# Reading the interface of a helical minibinder against RecX

The starting design is a 63-residue, three-helix minibinder that sits against a mostly helical surface of regulatory protein RecX from Betaproteobacteria. All structures and binding outcomes here are computed, with no affinity measurements behind them.

Target sequence: MFNWFDSSEAKTFGDSLAGFYIERSAAHLKASKKKKGQKTGETIDKMFQQVAQFRAAHKLNIYKKAKLGNAFKWRLLEAGYDSEFVNELTHMLMVRL

Starting design: SEEELYRFAVALFRRDFPDASDDEIEELARLLVEANAQGSEEATEAYFRYIFFLIDRNHRAQQ

Computed backbone of the complex, before any changes:
Amino acid sequence: MFNWFDSSEAKTFGDSLAGFYIERSAAHLKASKKKKGQKTGETIDKMFQQVAQFRAAHKLNIYKKAKLGNAFKWRLLEAGYDSEFVNELTHMLMVRL
Amino acid sequence: SEEELYRFAVALFRRDFPDASDDEIEELARLLVEANAQGSEEATEAYFRYIFFLIDRNHRAQQ
């Protein structure tokens, strides 16, 4: 029962996933507008590949999934991303969990 | 058991959301237990919506 509520790995992953997006988005600041769109899509694809791998390697219950999503969401909000965009991206993440 | 999960969730959520009312904590715990037991998309989404609502409100209260 206590292990059921241990969300430390899920929270760490959610934070790391948001960090991955932030770092790659910062690297795109000097890219052309057309290339930014392509690189954003690639980043999101790689994020969801990491999600699939994490889900396959870890048993996630409904409590841990919420903690993962929360860590991801708030790391992006604290980095200054638009809240509507963050909510949409977080929703896409939660559907894949 | 579901009753054990519920009681544990209530205790944990009271710690996580100290400013939430008893009714709010009990509702969140009930949604967790229902989502865990049913596994349906509807029950899961209801749980996610409510816990994110409480998390967001808690964050605003800290600012």

Binder helix 1 lays L5, F8, L12 and F13 over the target's M1, F2, W4, F5 and Y63, and its D16 forms a salt bridge with target K67. Helix 2 adds L32 and N36 near target W4. Helix 3 runs along the target from I62 to W74, also reaching target M94. Each design below modifies the working design, meaning the best one so far, and every swap is in the binder.

## Helix 3 and the target's I62–W74 stretch

The first design combines Y47F, I55L and D56V. Beforehand, Y47 rests on target I62 and A66, I55 meets target N70, and D56 forms a salt bridge with target K73. Bottom line on the trio: much better predicted binding, so this becomes the working design. F47 keeps target I62, L55 keeps target N70, and V56 only grazes target K73 and W74. This comparison alone cannot say which swap is responsible.

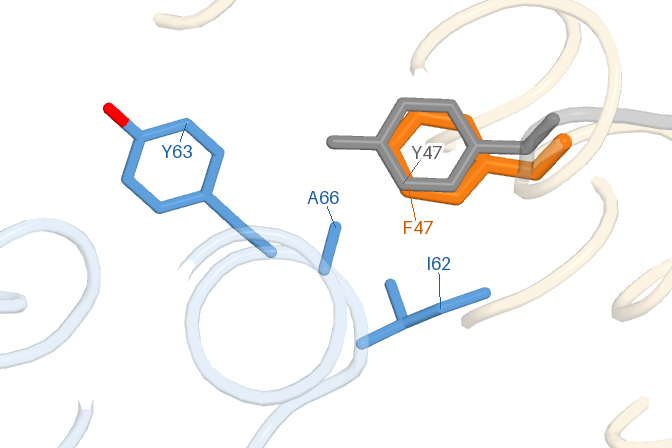
Y47F beside target I62, Y63 and A66, with the old side chain in gray, the new one in orange and target residues in blue. These views use one predicted model apiece and draw its polar contacts as dashes; the text counts only contacts that most of the models share.

Next, F52V replaces a ring that lies across target G69, N70 and M94. The predicted effect on binding is strongly unfavorable, and no reliable pose emerges. Glycine leaves an open spot on a helix surface that a ring can cover, and valine is probably too short to do so.

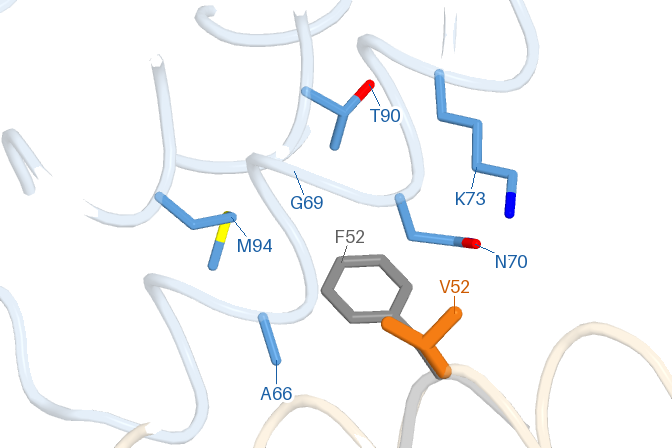
F52V laid onto the earlier design's pose, near target G69, N70 and M94.

F48L changes the ring nestled among target I62, K65, A66 and M94. Incorporating it is expected to reduce affinity sharply. The binder cannot be placed with confidence, so the new contacts are unknown, but leucine plausibly fills this space less well than phenylalanine.

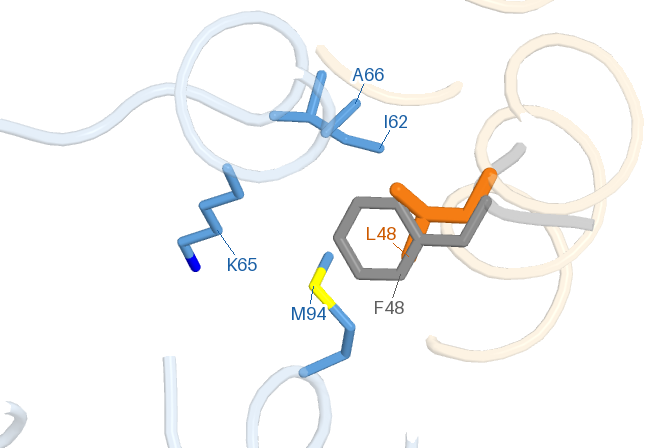
F48L among target I62, K65, A66 and M94.

F47Y restores the hydroxyl to a ring that touches target I62. Modelled binding, given this swap, drops steeply. Tyrosine still touches target I62, so the contacts do not explain the loss, though burying a hydroxyl without a partner may be costly. Because this swap isolates position 47, it suggests that Y47F matters in the earlier trio.

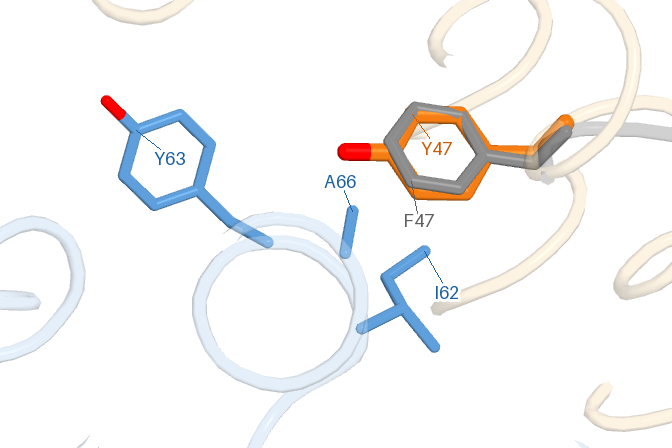
F47Y next to target I62, Y63 and A66.

## Around target F5 and the K73–W74 edge

On helix 1, A9E puts an acid in place of an alanine that just brushes target F5. The swap severely compromises predicted affinity and leaves no trustworthy pose. A long, charged side chain probably fits poorly beside this aromatic patch.

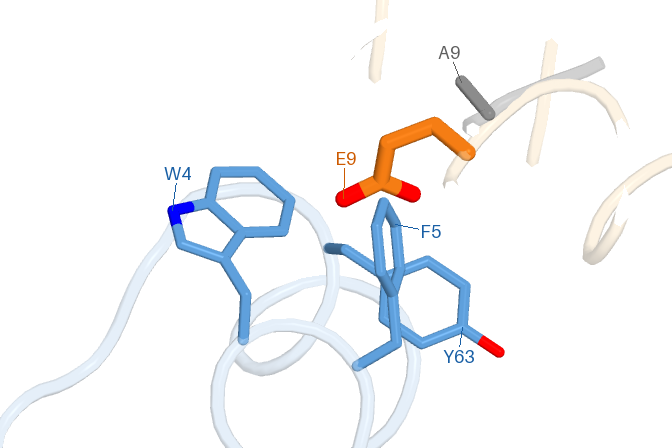
A9E laid onto the earlier design's pose, with target W4, F5 and Y63.

V56D returns aspartate to a position where valine skims target K73 and W74. Bottom line on V56D: improved binding in the prediction, and the working design takes it on. D56 pairs with target K73 and hydrogen-bonds to target W74, while binder H59 gains a hydrogen bond to target E78. Charge complementarity is the likely benefit, and the first trio apparently succeeds despite D56V.

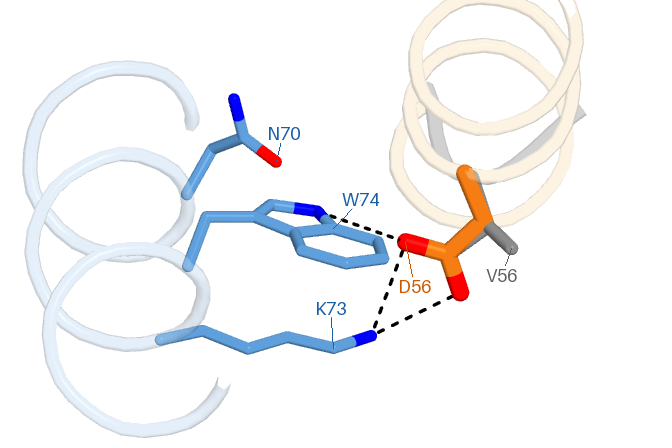
V56D facing target N70, K73 and W74.

D56I trades that aspartate, with its links to target K73 and W74, for a branched hydrocarbon. Its computed effect on binding is unfavorable. Isoleucine leans on both residues, but the salt bridge is gone, as is the bond from binder H59 to target E78. As with valine, nonpolar contact seems a poor substitute for an opposite charge.

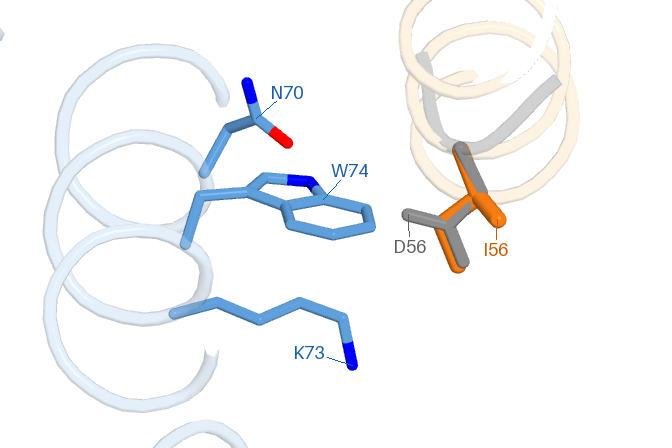
D56I facing target N70, K73 and W74.

F52T puts a small polar residue in place of the ring now covering target A66, G69, N70 and M94. Incorporating it is predicted to reduce affinity. Threonine gives up that whole patch and scarcely reaches target K73. Together with F52V, this suggests that short, branched side chains cannot span the gap.

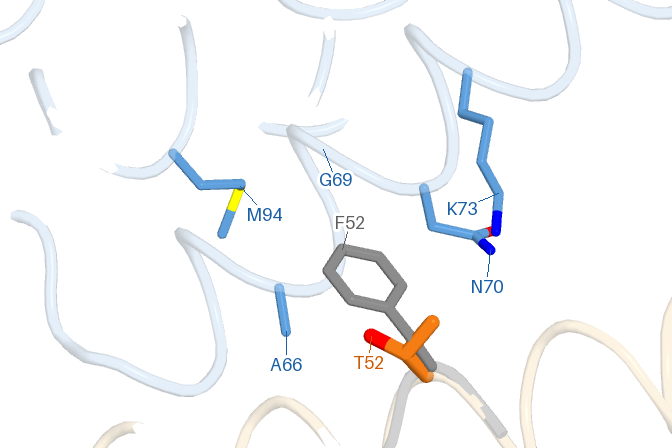
F52T with target A66, G69, N70, K73 and M94.

H59F alters a histidine that rests on target W74 and hydrogen-bonds to target E78. With this swap, predicted binding falls a long way. Phenylalanine keeps the tryptophan contact but cannot make the hydrogen bond, and elsewhere binder F8 picks up target F2. A polar ring may suit the neighboring glutamate better, although the one lost bond need not explain the whole drop.

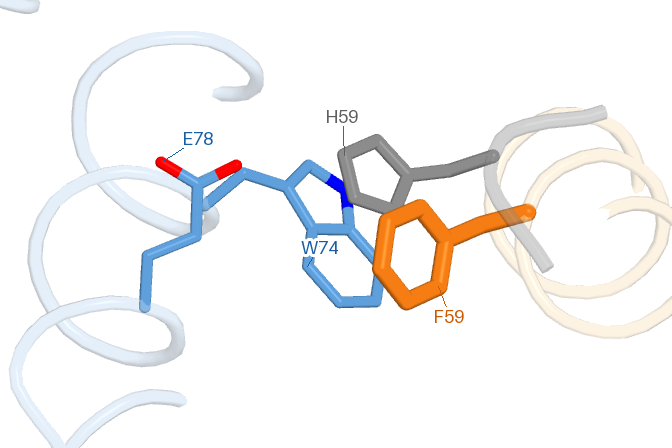
H59F beside target W74 and E78.

## The patch around target F5 and Y63, and its flanks

A9S adds a hydroxyl to the alanine at the fringe of target F5. The swap leaves predicted affinity about where it was, and the working design keeps alanine. Serine makes the same glancing contact. Set beside A9E, this suggests that a little polarity is acceptable here, while bulk, charge or both are not.

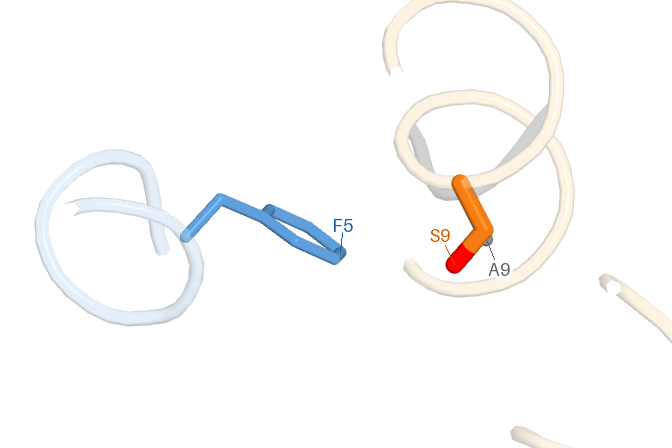
A9S next to target F5.

D16W replaces an aspartate that hydrogen-bonds to target Y63 and forms a salt bridge with target K67. Bottom line on D16W: far poorer modelled binding. Tryptophan lies against the lysine and binder F8 gains target F2, but both polar links disappear. The added surface evidently does not make up for a well-placed carboxylate.

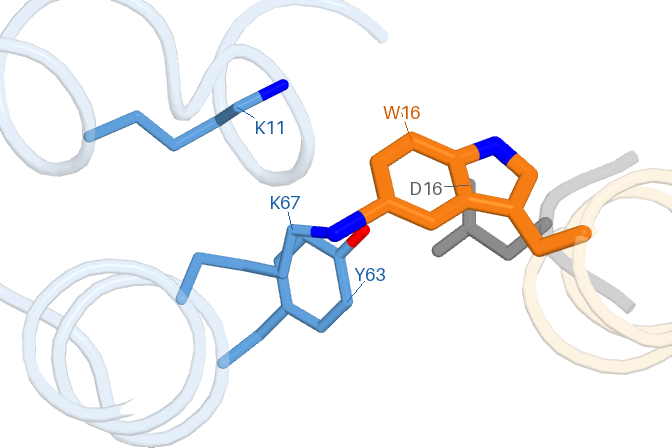
D16W with target K11, Y63 and K67.

F48L comes up again, now with binder D56 in place and the ring still among target I62, K65, A66 and M94. The predicted effect is unfavorable. Leucine holds on to all but target K65, while target I62 gains binder T44 and loses binder L32. Leucine trails in both backgrounds, probably because the larger, flatter ring fills the site more completely.

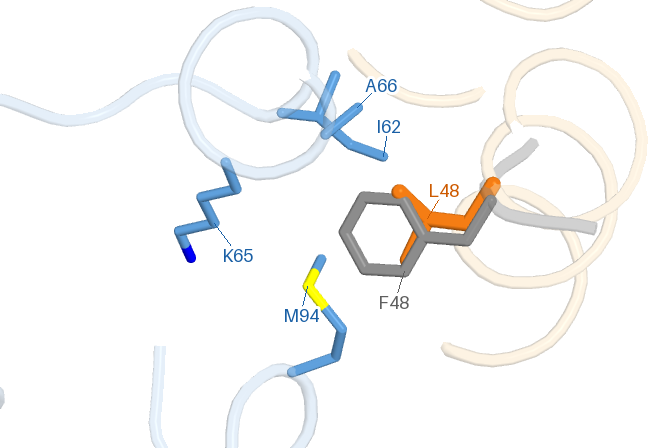
F48L with target I62, K65, A66 and M94.

Near the end of helix 3, R60W changes an arginine that hardly meets target W74. Incorporating it is not expected to alter affinity much, and arginine stays. The two tryptophans come together and binder F8 gains target F2, but the hydrogen bonds from binder D56 to target W74 and from binder H59 to target E78 are lost. The changes may cancel, or those bonds may be worth little alone.

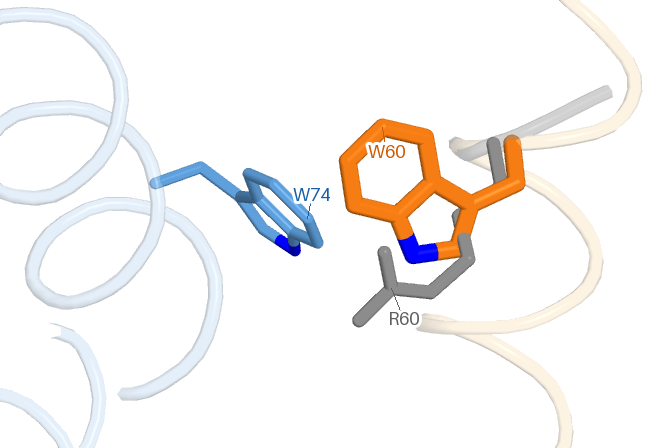
R60W beside target W74.

L12Q puts an amide where leucine sits against target F5 and Y63. Predicted binding, given L12Q, rises, and the swap joins the working design. Glutamine touches the same two rings, and binder A9 now settles against target F5. A subtle improvement in fit is possible, but the contacts offer no clear explanation.

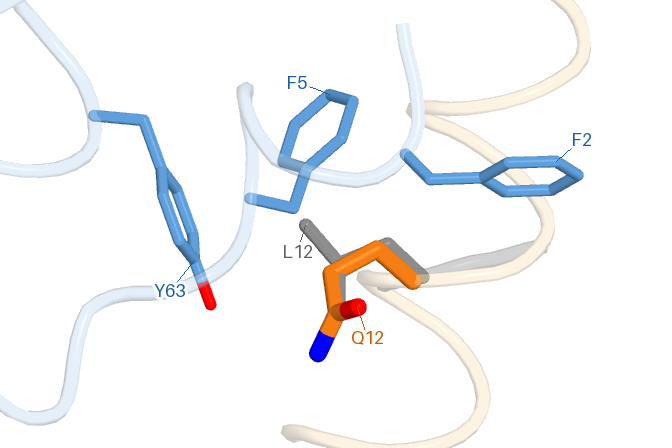
L12Q near target F2, F5 and Y63.

Q12I makes that neighbor of target F5 and Y63 nonpolar again. The swap spares predicted affinity, and glutamine is retained. Isoleucine reaches both rings too. Since it does about as well, glutamine's advantage over leucine may have more to do with shape than with polarity.

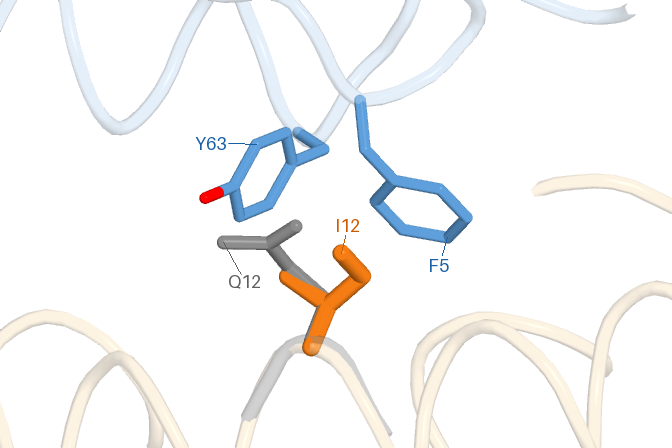
Q12I against target F5 and Y63.

## The rim and center of the interface

R60K exchanges one positive residue for another where arginine now lies against target W74. The computed effect on binding is essentially null, so the working design is unchanged. Lysine makes the same contact. With arginine, lysine and tryptophan performing alike, this position looks permissive.

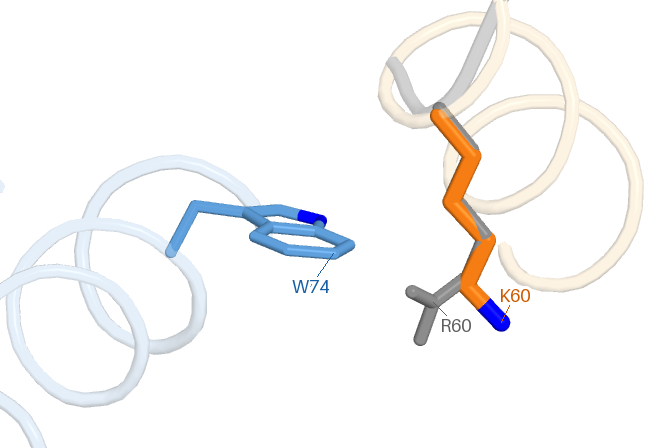
R60K beside target W74.

Another design combines E4K, L55I and Q63Y. E4 lightly touches target M1, L55 sits on target N70, and the terminal Q63 brushes target W74 and E78. Incorporating all three is predicted to reduce affinity. K4 and Y63 of the binder make no lasting target contact, while I55 stays on target N70. Binder F52 gains target A66, but F47 loses target Y63 and H59 loses its bond to target E78. Isoleucine's branching near the backbone might shift helix 3, though no single swap can be blamed.

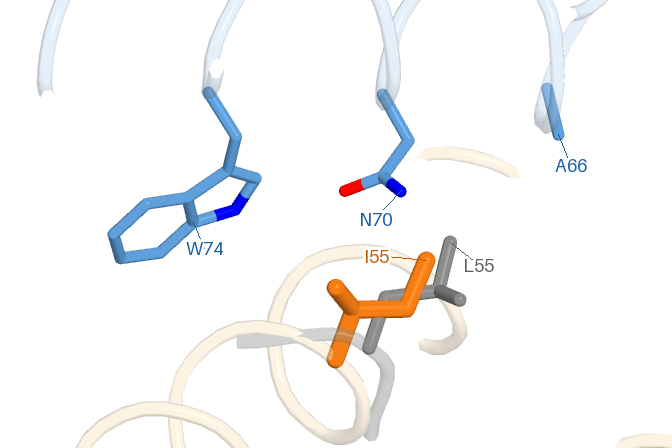
L55I with target A66, N70 and W74.

F47D places a carboxylate where the ring contacts target I62 and Y63. Modelled binding drops sharply. Aspartate finds no stable partner, and the contacts around it rearrange. Binder F13 gains target F5, and binder F17 and L32 gain target Y63. Meanwhile F8 loses target M1, Q12 loses target Y63, and D16 loses its salt bridge to target K67. Like F47Y, this points to a site that prefers a wholly nonpolar side chain.

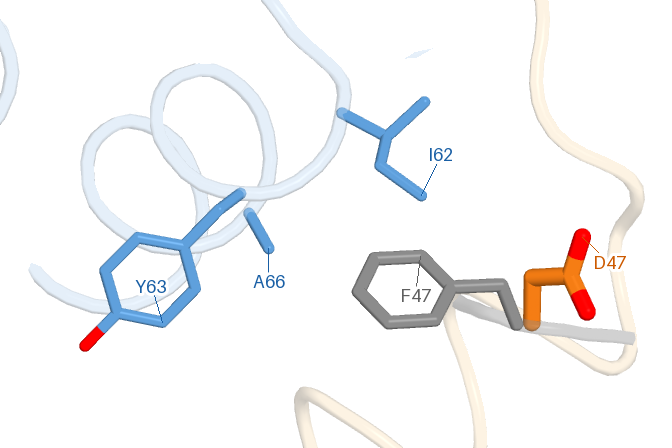
F47D near target I62, Y63 and A66.

F8G, A9G and E34R arrive together. F8 covers target M1, F2 and F5, A9 touches target F5, and E34 on helix 2 has no consistent target contact. The combination leaves predicted affinity roughly level and is not carried forward. Both glycines only skim target F5, and R34 stays clear of the target. The contacts do not explain why losing a whole ring costs so little. F8 may be dispensable, or another swap may compensate.

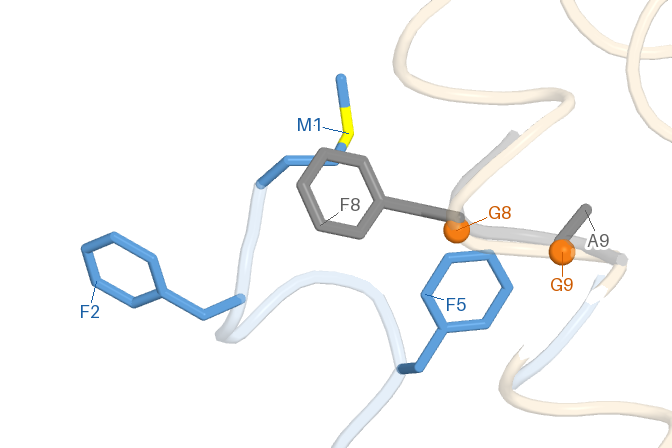
F8G and A9G beside target M1, F2 and F5.

## The interface as a whole

The best design of the series carries L12Q, Y47F and I55L, with D56 back as it began. It has a confidently modelled interface and is predicted to bind far better than the start.

Final design: SEEELYRFAVAQFRRDFPDASDDEIEELARLLVEANAQGSEEATEAFFRYIFFLLDRNHRAQQ

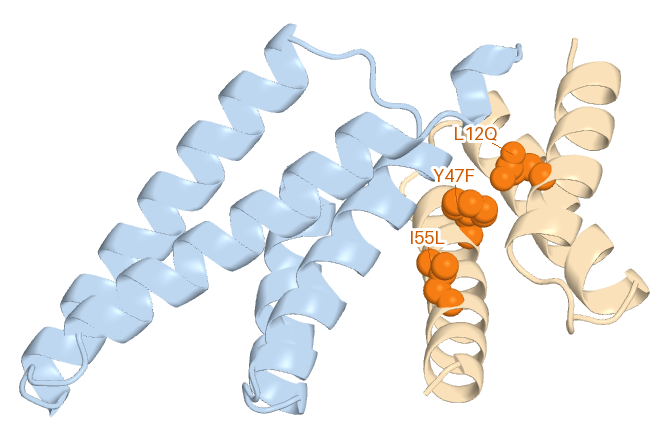
The final complex, with the target in pale blue, the binder in pale orange and side chains that differ from the start as orange spheres.

The predictions favor a core of three phenylalanines on binder helix 3: F47 against target I62 and Y63, F48 among target I62, K65, A66 and M94, and F52 over target G69, N70 and M94. Around that core they favor matched polar partners, with D16 at target Y63 and K67, D56 at target K73, and H59 at target W74 and E78. Binder L5, F13, L32 and I51 add nonpolar contacts but are never varied, and L55 is never tested alone.

Position 12 does better with glutamine than with leucine, and isoleucine roughly matches glutamine. Position 9 accepts small residues, and position 60 tolerates several large ones. For predicted binding, the things to avoid are a hydroxyl or an acid at 47, smaller side chains at 48 or 52, glutamate at 9, and hydrophobic replacements for the polar residues at 16, 56 and 59.